# Designing a minibinder against an archaeal MBL fold metallo-hydrolase

The target was an MBL fold metallo-hydrolase from Archaea.

Target sequence: MDAQMEIFWLGHASFKIKMFSGRIIYLDPYNIKNGEENADIIVSSHSHGDHFSRSDIKKIWKDDTILLGPVSIADSLLKFDGQALEIGEEFAYKDFTIELFPAYTIKKGTHPKSNNWVGTIIESAGKSVYHAGDTERIPEMKELASRKITVALLPCGGTYTMDFEEATDAALDIQPEIVVPMHNWEKDLNPFRELMAKKDSKIKVEILTKKSLKI

Starting binder sequence: MDEIQRNMRRALRILIRYGAIDAFFVRRRGPGYVIYVVRSPEPFDRREEVYRELARAFSAEQRSIMRRLAELILNGRFAPGADIYFDPERDR

Co-folded model of the target and the binder:
């Protein structure tokens, strides 16, 4: 079967998604290596430098690149003539759609809800990727269960975002086919896999440090 | 999302299918909508095919609204990514 998307983890919260059409989407580009493919679309979840890096954006920039992000970072987006989206708005491109979703911390102070920062949902031909951004487990994640998310990319580092326990509980709320732990601050991810399997073995775990994921 | 916005998105997807535009999003603004549109770089000459598809896809009342939207985009001169205002009840 032909894959609709191929997902590459570039480290931290940074991902490249290659669509079946050949279109390239980057999520939260950071520490991008020279020679990476140029972007058709870049989505930045919020304004922290490890999720919005001007120097890394320039490495993957071409004349028709579209930069997207939430209205809350509109000033940062303007430097690249970027487009600010509100949560609930859908950006439709030829073969896929991009939509923003809430992302915030409740007990940690680093990503308060009032900042209106985001995760991102990308959908193509019945397959979908949810990039959670920097977030704790939030009530809105239960709403995603009806969306039939194919892959959820969840932060799990613990200090500024969810830890392994909270991230696997968030996966139970979301009910994705596959969960990909990210933003782990170099922690070993095998315990995440074991914990997820204990909580619900129907949710597959993919660790993308040395491989891509085709869906 | 209200019914008009849902129908506008359907019409805009038809424009994508026929190669007139590459991307869009729609945001409600006052009595109308702001539509961000990325025009395809290729010359567009399938206007009548689009109008026939809109006639097939929508009811008589919705058809005239969606045709006006398509004409606004197809007749417009704008940069490769531009905001366009459309009021389904008043914009001409």
């Amino acid at each position: 079967m032909d894959a609709q998307m191929e997902i590459f983890w570039l480290g931290h919260a940074s991902f490249k998604i290659k669509m079946f059409s050949g279109r390239i989407i980057y999520l939260d580009p950071y520490n991008i290596k020279n020679g990476e493919e140029n972007a058709d679309i870049i989505v930045s979840s919020h304004s922290h430098g490890d999720h919005f890096s001007r120097s890394d954006i320039k490495k993957i920039w071409k004349d028709d690149t579209i930069l997207l992000g939430p209205v809350s970072i509109a000033d940062s987006l303007l430097k690249f003539d970027g487009q600010a989206l509100e949560i609930g708005e859908e950006f439709a491109y030829k073969d896929f759609t991009i939509e923003l979703f809430p992302a915030y911390t409740i007990k940690k102070g680093t990503h308060p809800k009032s900042n209106n920062w985001v995760g991102t949902i990308i959908e193509s031909a019945g397959k979908s990727v949810y990039h959670a951004g920097d977030t704790e487990r939030i009530p809105e994640m239960k709403e995603l269960a009806s969306r039939k998310i194919t892959v959820a990319l969840l932060p799990c580092g613990g200090t500024y975002t969810m830890d392994f326990e909270e991230a696997t509980d968030a996966a139970l709320d979301i009910q994705p086919e596959i969960v990909v732990p990210m933003h782990n601050w170099e922690k070993d991810l095998n315990p995440f896999r074991e914990l997820m399997a204990k909580k619900d073995s129907k949710i597959k775990v993919e660790i993308l440090t040395k491989k891509s994921l085709k869906i | 999302m209200d019914e008009i916005q849902r129908n506008m998105r359907r019409a805009l997807r038809i424009l994508i299918r026929y190669g007139a535009i590459d991307a869009f999003f729609v945001r409600r603004r006052g009595p109308g909508y702001v539509i961000y549109v990325v025009r395809s770089p290729e010359p567009f000459d399938r206007r009548e095919e689009v109008y026939r598809e809109l006639a097939r896809a929508f009811s008589a009342e919705q058809r005239s609204i969606m045709r006006r939207l398509a004409e606004l985009i197809l007749n417009g001169r704008f940069a490769p990514g531009a905001d366009i205002y459309f009021d389904p009840e008043r914009d001409r």

All structures and effects described here were predicted by computer, and none was confirmed by experiment.

## The binder's first and second strands

Round 1 put tyrosine in place of Phe24, in the binder's first strand, and the modelled interface deteriorated. Phe24 had packed against the target's Ala92 and hydrogen-bonded to it, backbone to backbone. The variant could not be placed reliably on the target, so any cost of the added hydroxyl remained a guess. The starting design stayed the parent, the best design so far and the basis for the next substitution.

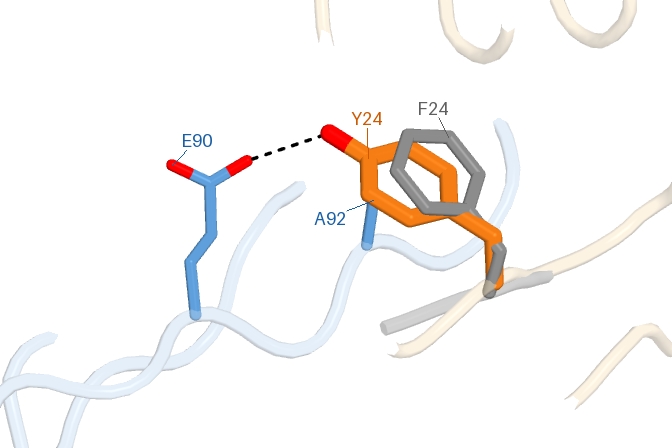
Tyrosine in place of Phe24 near the target's Glu90 and Ala92, with the old side chain gray, the new one orange and target residues blue. In every panel, a dashed line is a polar contact in that particular model; the text follows the consensus of the predictions, so the two can differ.

With valine in place of Ala23 in round 2, the modelled interface deteriorated sharply. The alanine had rested against the target's Phe91 and Tyr93. No dependable binding arrangement emerged for valine, whose branched side chain may have needed more room than those rings allowed.

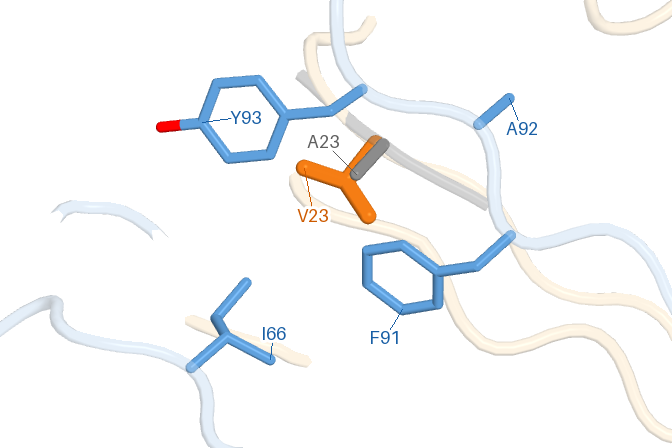
Valine in place of Ala23, with the target's Ile66, Phe91, Ala92 and Tyr93.

Round 3 tried aspartate in place of Tyr36, in the second strand, and brought a large deterioration in the modelled interface. Tyr36 had lain against the target's Gln83 and Phe91, whereas the variant's position was uncertain. A short, charged side chain was probably a poor replacement for a ring covering a partly nonpolar surface.

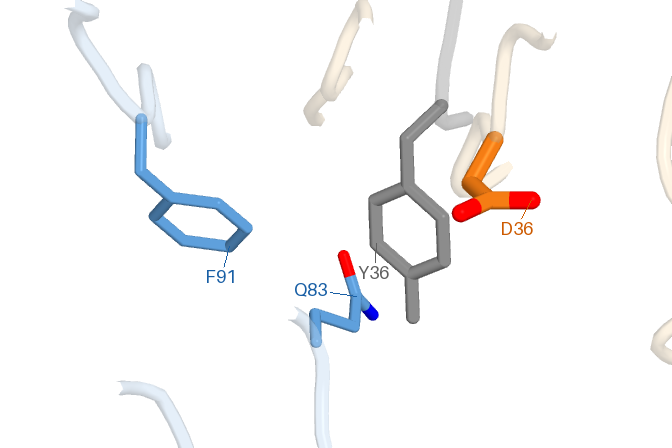
Aspartate in place of Tyr36, with the target's Gln83 and Phe91.

Serine in place of Phe25 improved the modelled interface in round 4. The phenylalanine had packed against the target's Gln83, Leu85 and Phe91. Serine kept the contact with Phe91 and both touched and hydrogen-bonded to Glu89, while the binder's Arg27 gained packing against the target's Glu86. A small hydroxyl group apparently suited this acidic edge better than a bulky ring. This design became the parent.

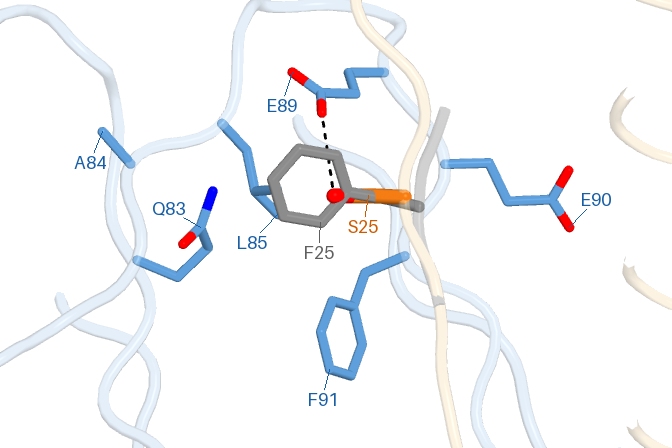
Serine in place of Phe25, with the target's Gln83, Leu85, Glu89 and Phe91.

In round 5, serine in place of Ala23 made the modelled interface deteriorate greatly. Where alanine had met the target's Phe91 and Tyr93, serine gave no trustworthy arrangement to inspect. Both serine and valine are larger than alanine, which suggested that space was limiting.

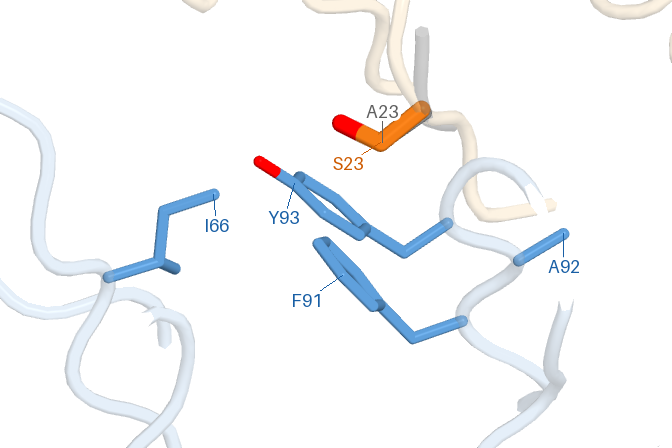
Serine in place of Ala23, with the target's Phe91, Ala92 and Tyr93.

## Across the binder's sheet and second helix

Round 6 introduced arginine in place of Gly81, in the third strand, and the modelled interface improved greatly. Glycine had made no lasting contact with the target. Arginine reached the backbone of the target's Thr65 and formed a hydrogen bond, and the binder's Val38 now packed against the target's Ile66. The long side chain seemed to anchor another part of the sheet, and it was carried forward in the new parent.

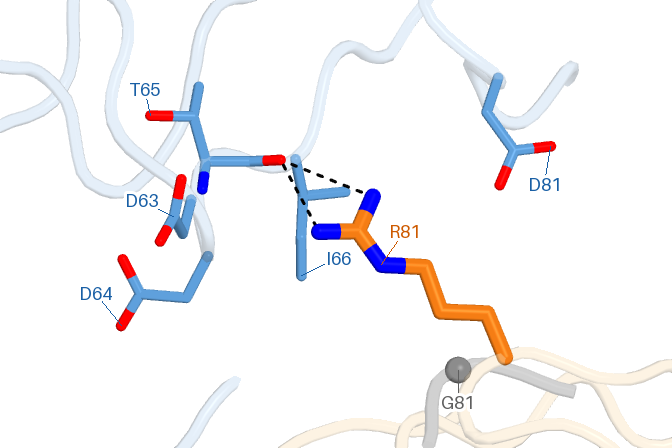
Arginine in place of Gly81, with the target's Asp63, Asp64, Thr65, Ile66 and Asp81.

Glutamate in place of Arg52, in the second helix, left the modelled interface essentially unchanged in round 7. Neither residue engaged the target consistently, which probably explained why reversing the charge mattered so little. The parent was retained.

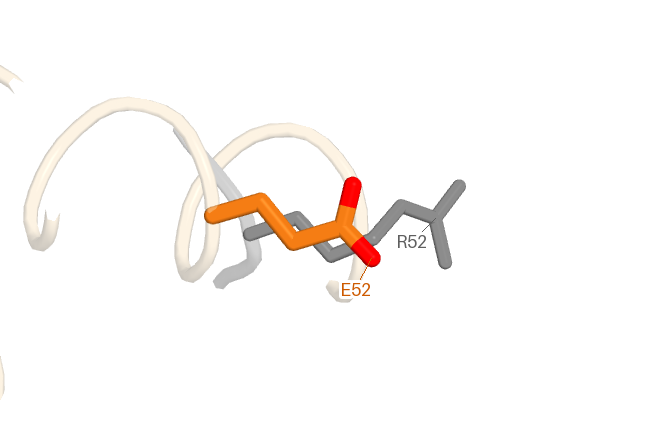
Glutamate in place of Arg52, with no target residue close enough to be drawn.

The substitution in round 8 was glutamate in place of Phe24, and the modelled interface deteriorated severely. Glutamate preserved both the backbone hydrogen bond and the packing with the target's Ala92, so the contacts did not explain the loss. Together with the tyrosine result, it hinted that this position preferred a wholly nonpolar side chain.

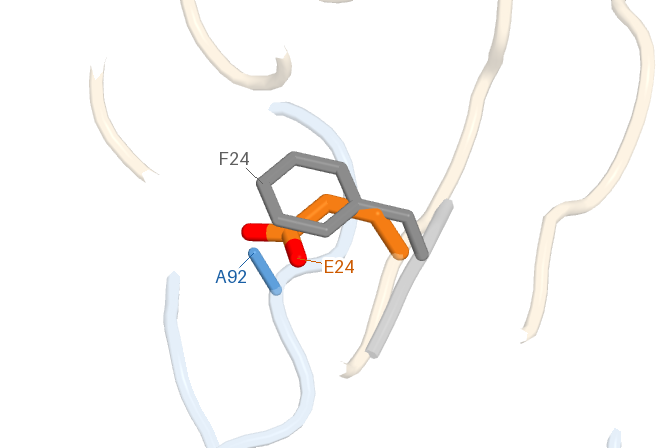
Glutamate in place of Phe24, with the target's Ala92.

When round 9 placed isoleucine in place of Arg81, a large deterioration of the modelled interface followed. Isoleucine cannot donate a side-chain hydrogen bond, and it lost the link to the target's Thr65 without finding another steady partner. The binder's Val38 also left the target's Ile66, and its Arg27 lost a salt bridge to Glu86. Arginine's reach and polar tip therefore appeared to matter more than simply having a side chain here.

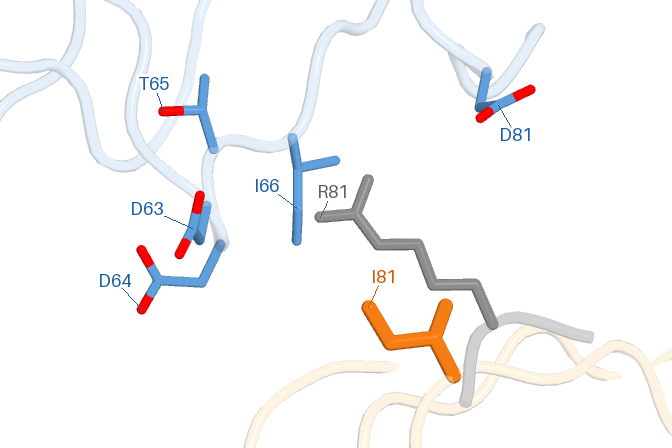
Isoleucine in place of Arg81, with the target's Asp64, Thr65 and Ile66.

Round 10, with isoleucine in place of Val38 in the second strand, made no appreciable difference to the modelled interface. Both branched, nonpolar residues packed against the target's Ile66, and the extra carbon seemed to add nothing. The parent kept its valine.

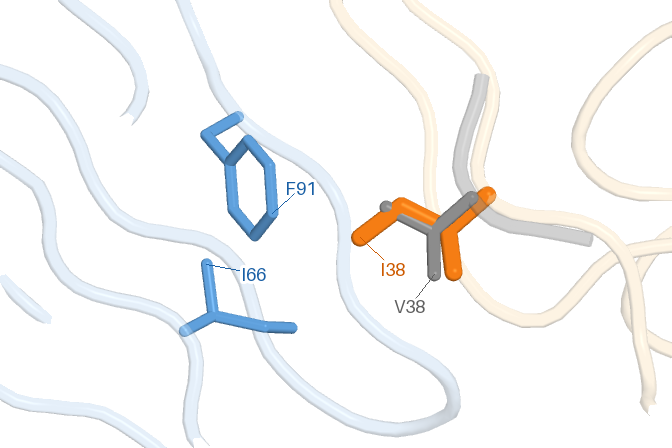
Isoleucine in place of Val38, with the target's Ile66 and Phe91.

## The first helix and the target's Glu90

The modelled interface held steady in round 11, which tested histidine in place of Arg13 in the first helix. In this parent, arginine only grazed the target's Glu90, Ala92 and Thr97, and histidine brushed the first two. The binder's Val38 lost its contact with the target's Ile66 at no evident cost. Histidine was not adopted.

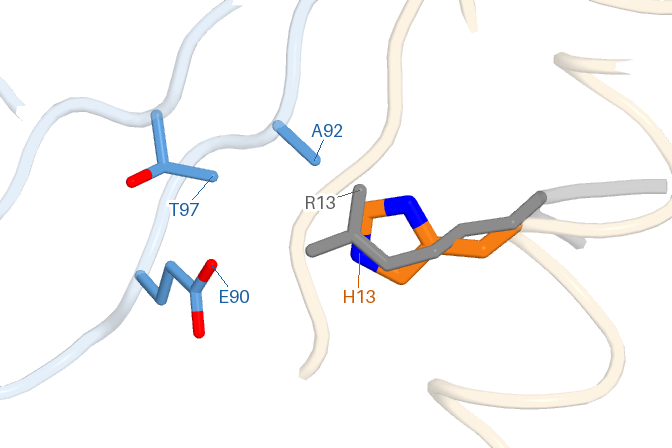
Histidine in place of Arg13, with the target's Glu90, Ala92 and Thr97.

Glutamate in place of Arg9, one helical turn away, likewise left the modelled interface about level in round 12. A salt bridge with the target's Glu90 gave way to two negative charges close together. That would ordinarily be unfavorable, but water may have screened the charges. Arg9 stayed in the parent.

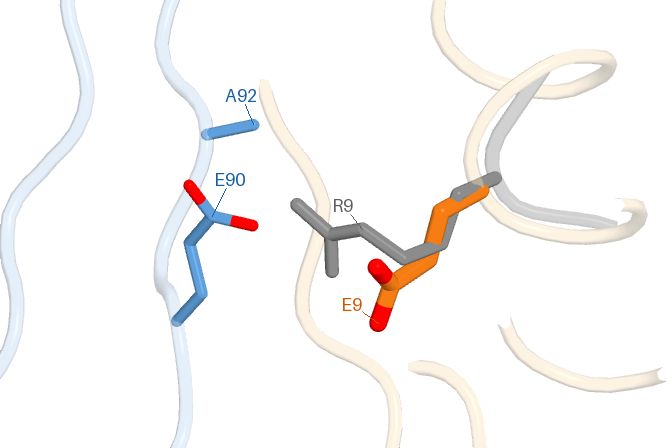
Glutamate in place of Arg9, with the target's Glu90 and Ala92.

## Side chains around the target's Phe91 and Glu89

In round 13, glycine in place of Ala23 improved the modelled interface. Alanine had packed against the target's Phe91 and Tyr93, whereas glycine only skimmed these and Ala92. Three other binder residues gained packing on the target: Asp22 against Tyr93, Val38 against Phe91 and Arg81 against Ile66. Removing the methyl group probably let the surfaces settle closer, consistent with the poor showing of valine and serine. The glycine variant became the parent.

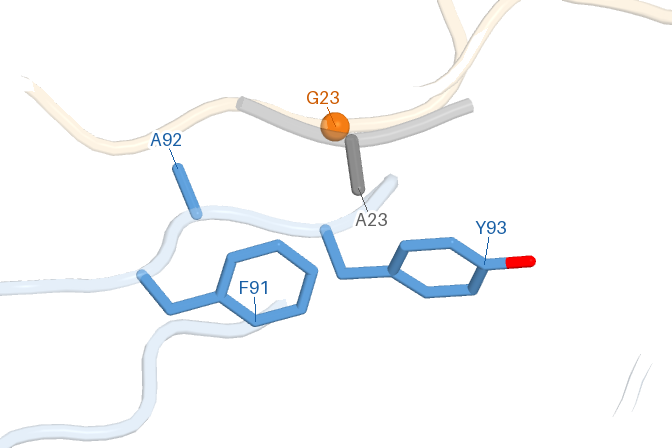
Glycine in place of Ala23, with the target's Phe91, Ala92 and Tyr93.

Round 14 tried tyrosine in place of Arg27, in the first strand, and the modelled interface deteriorated. Arginine had hydrogen-bonded to the backbone of the target's Ala84, and had packed against and formed salt bridges with both Glu86 and Glu89. Tyrosine made only glancing contact with Glu89, and the binder's Arg81 lost its packing against the target's Ile66. A neutral ring apparently could not replace a positive charge at this acidic patch.

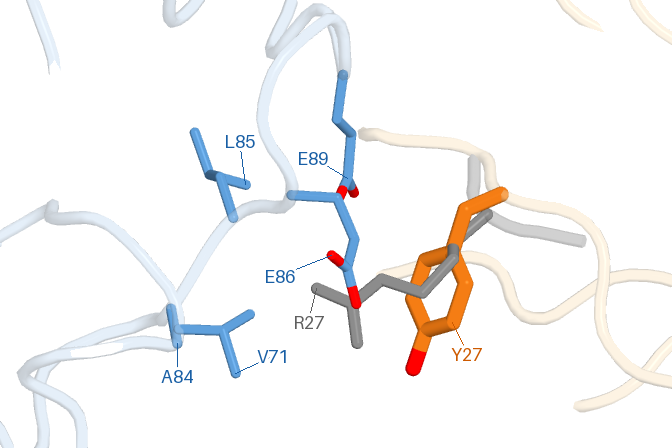
Tyrosine in place of Arg27, with the target's Ala84, Glu86 and Glu89.

Asparagine in place of Tyr36 caused the modelled interface to deteriorate in round 15. It touched and hydrogen-bonded to the target's Gln83 but gave up tyrosine's contact with Phe91. The binder's Arg81 traded its hydrogen bond to the target's Thr65 for a backbone hydrogen bond and salt bridge with the target's Asp81, and the binder's Arg9 stopped packing against Glu90. As with aspartate, the likely shortcoming was the missing ring, and the parent kept Tyr36.

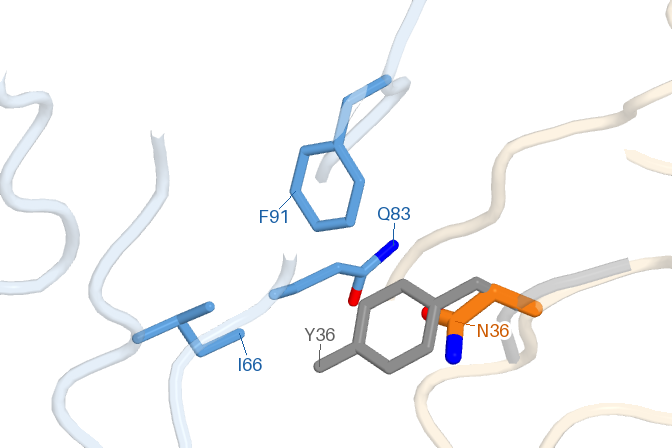
Asparagine in place of Tyr36, with the target's Ile66, Gln83 and Phe91.

## Position 13 of the first helix

Lysine in place of Arg13 had little effect on the modelled interface in round 16. In the current parent, arginine formed a salt bridge with the target's Glu90, and lysine, also long and positive, did the same. The parent was unchanged.

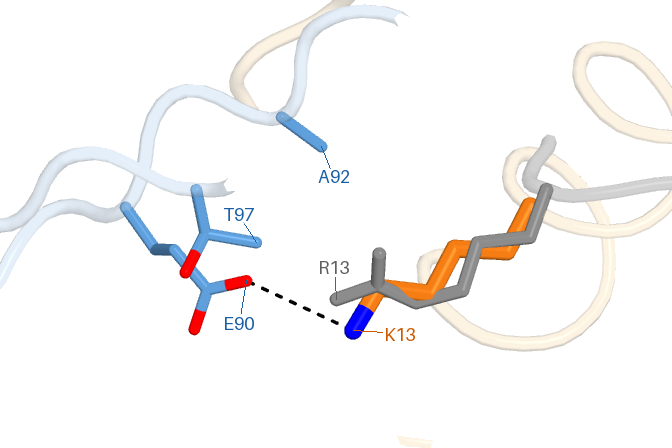
Lysine in place of Arg13, with the target's Glu90, Ala92 and Thr97.

Round 17 put asparagine in place of Arg13, and the modelled interface again stayed much as it was. The short, neutral side chain lost the salt bridge with the target's Glu90 and merely grazed Ala92. Since histidine, lysine and asparagine were all tolerated, that bridge probably contributed little, and Arg13 was retained.

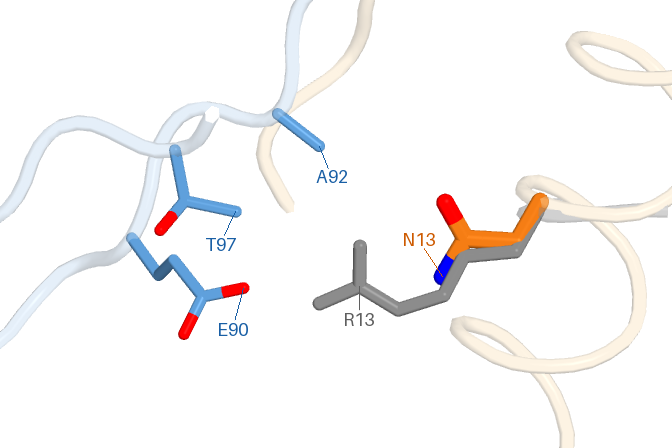
Asparagine in place of Arg13, with the target's Glu90, Ala92 and Thr97.

## What the target wants from a binder

The best design came from round 13 and carried serine in place of Phe25, arginine in place of Gly81 and glycine in place of Ala23. Its modelled interface was confidently predicted and greatly improved over the start.

Final binder sequence: MDEIQRNMRRALRILIRYGAIDGFSVRRRGPGYVIYVVRSPEPFDRREEVYRELARAFSAEQRSIMRRLAELILNGRFAPRADIYFDPERDR

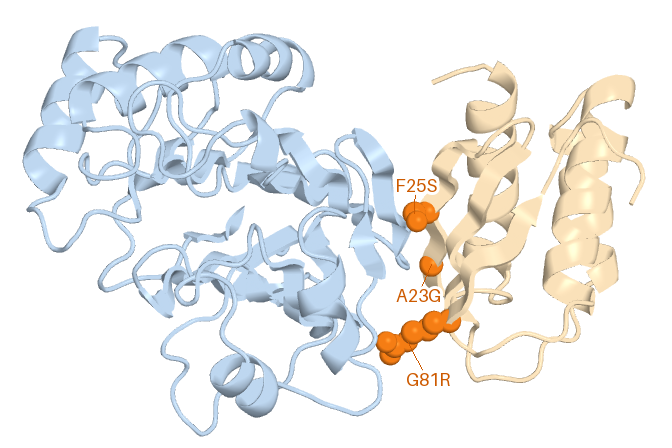
The whole final complex, with the target pale blue, the binder pale orange and the side chains that differ from the start as orange spheres.

The predictions favored a binder strand lying along the target's, with backbone hydrogen bonds from binder Asp22 to target Lys94 and from Phe24 to Ala92. Within that binder strand, they preferred glycine at 23, phenylalanine at 24, a small hydrogen-bonding serine at 25 and a positive arginine at 27, facing the target's Glu86 and Glu89.

On the neighboring binder strands, they favored tyrosine at 36 against the target's Gln83 and Phe91, valine or isoleucine at 38 against Ile66, and arginine at 81 reaching the backbone of Asp64 and Thr65. Binder positions 9, 13 and 52 tolerated the substitutions tried.

The predictions argued against bulk at binder position 23, added polarity at 24, a neutral ring at 27, short polar residues at 36, and glycine or isoleucine at 81.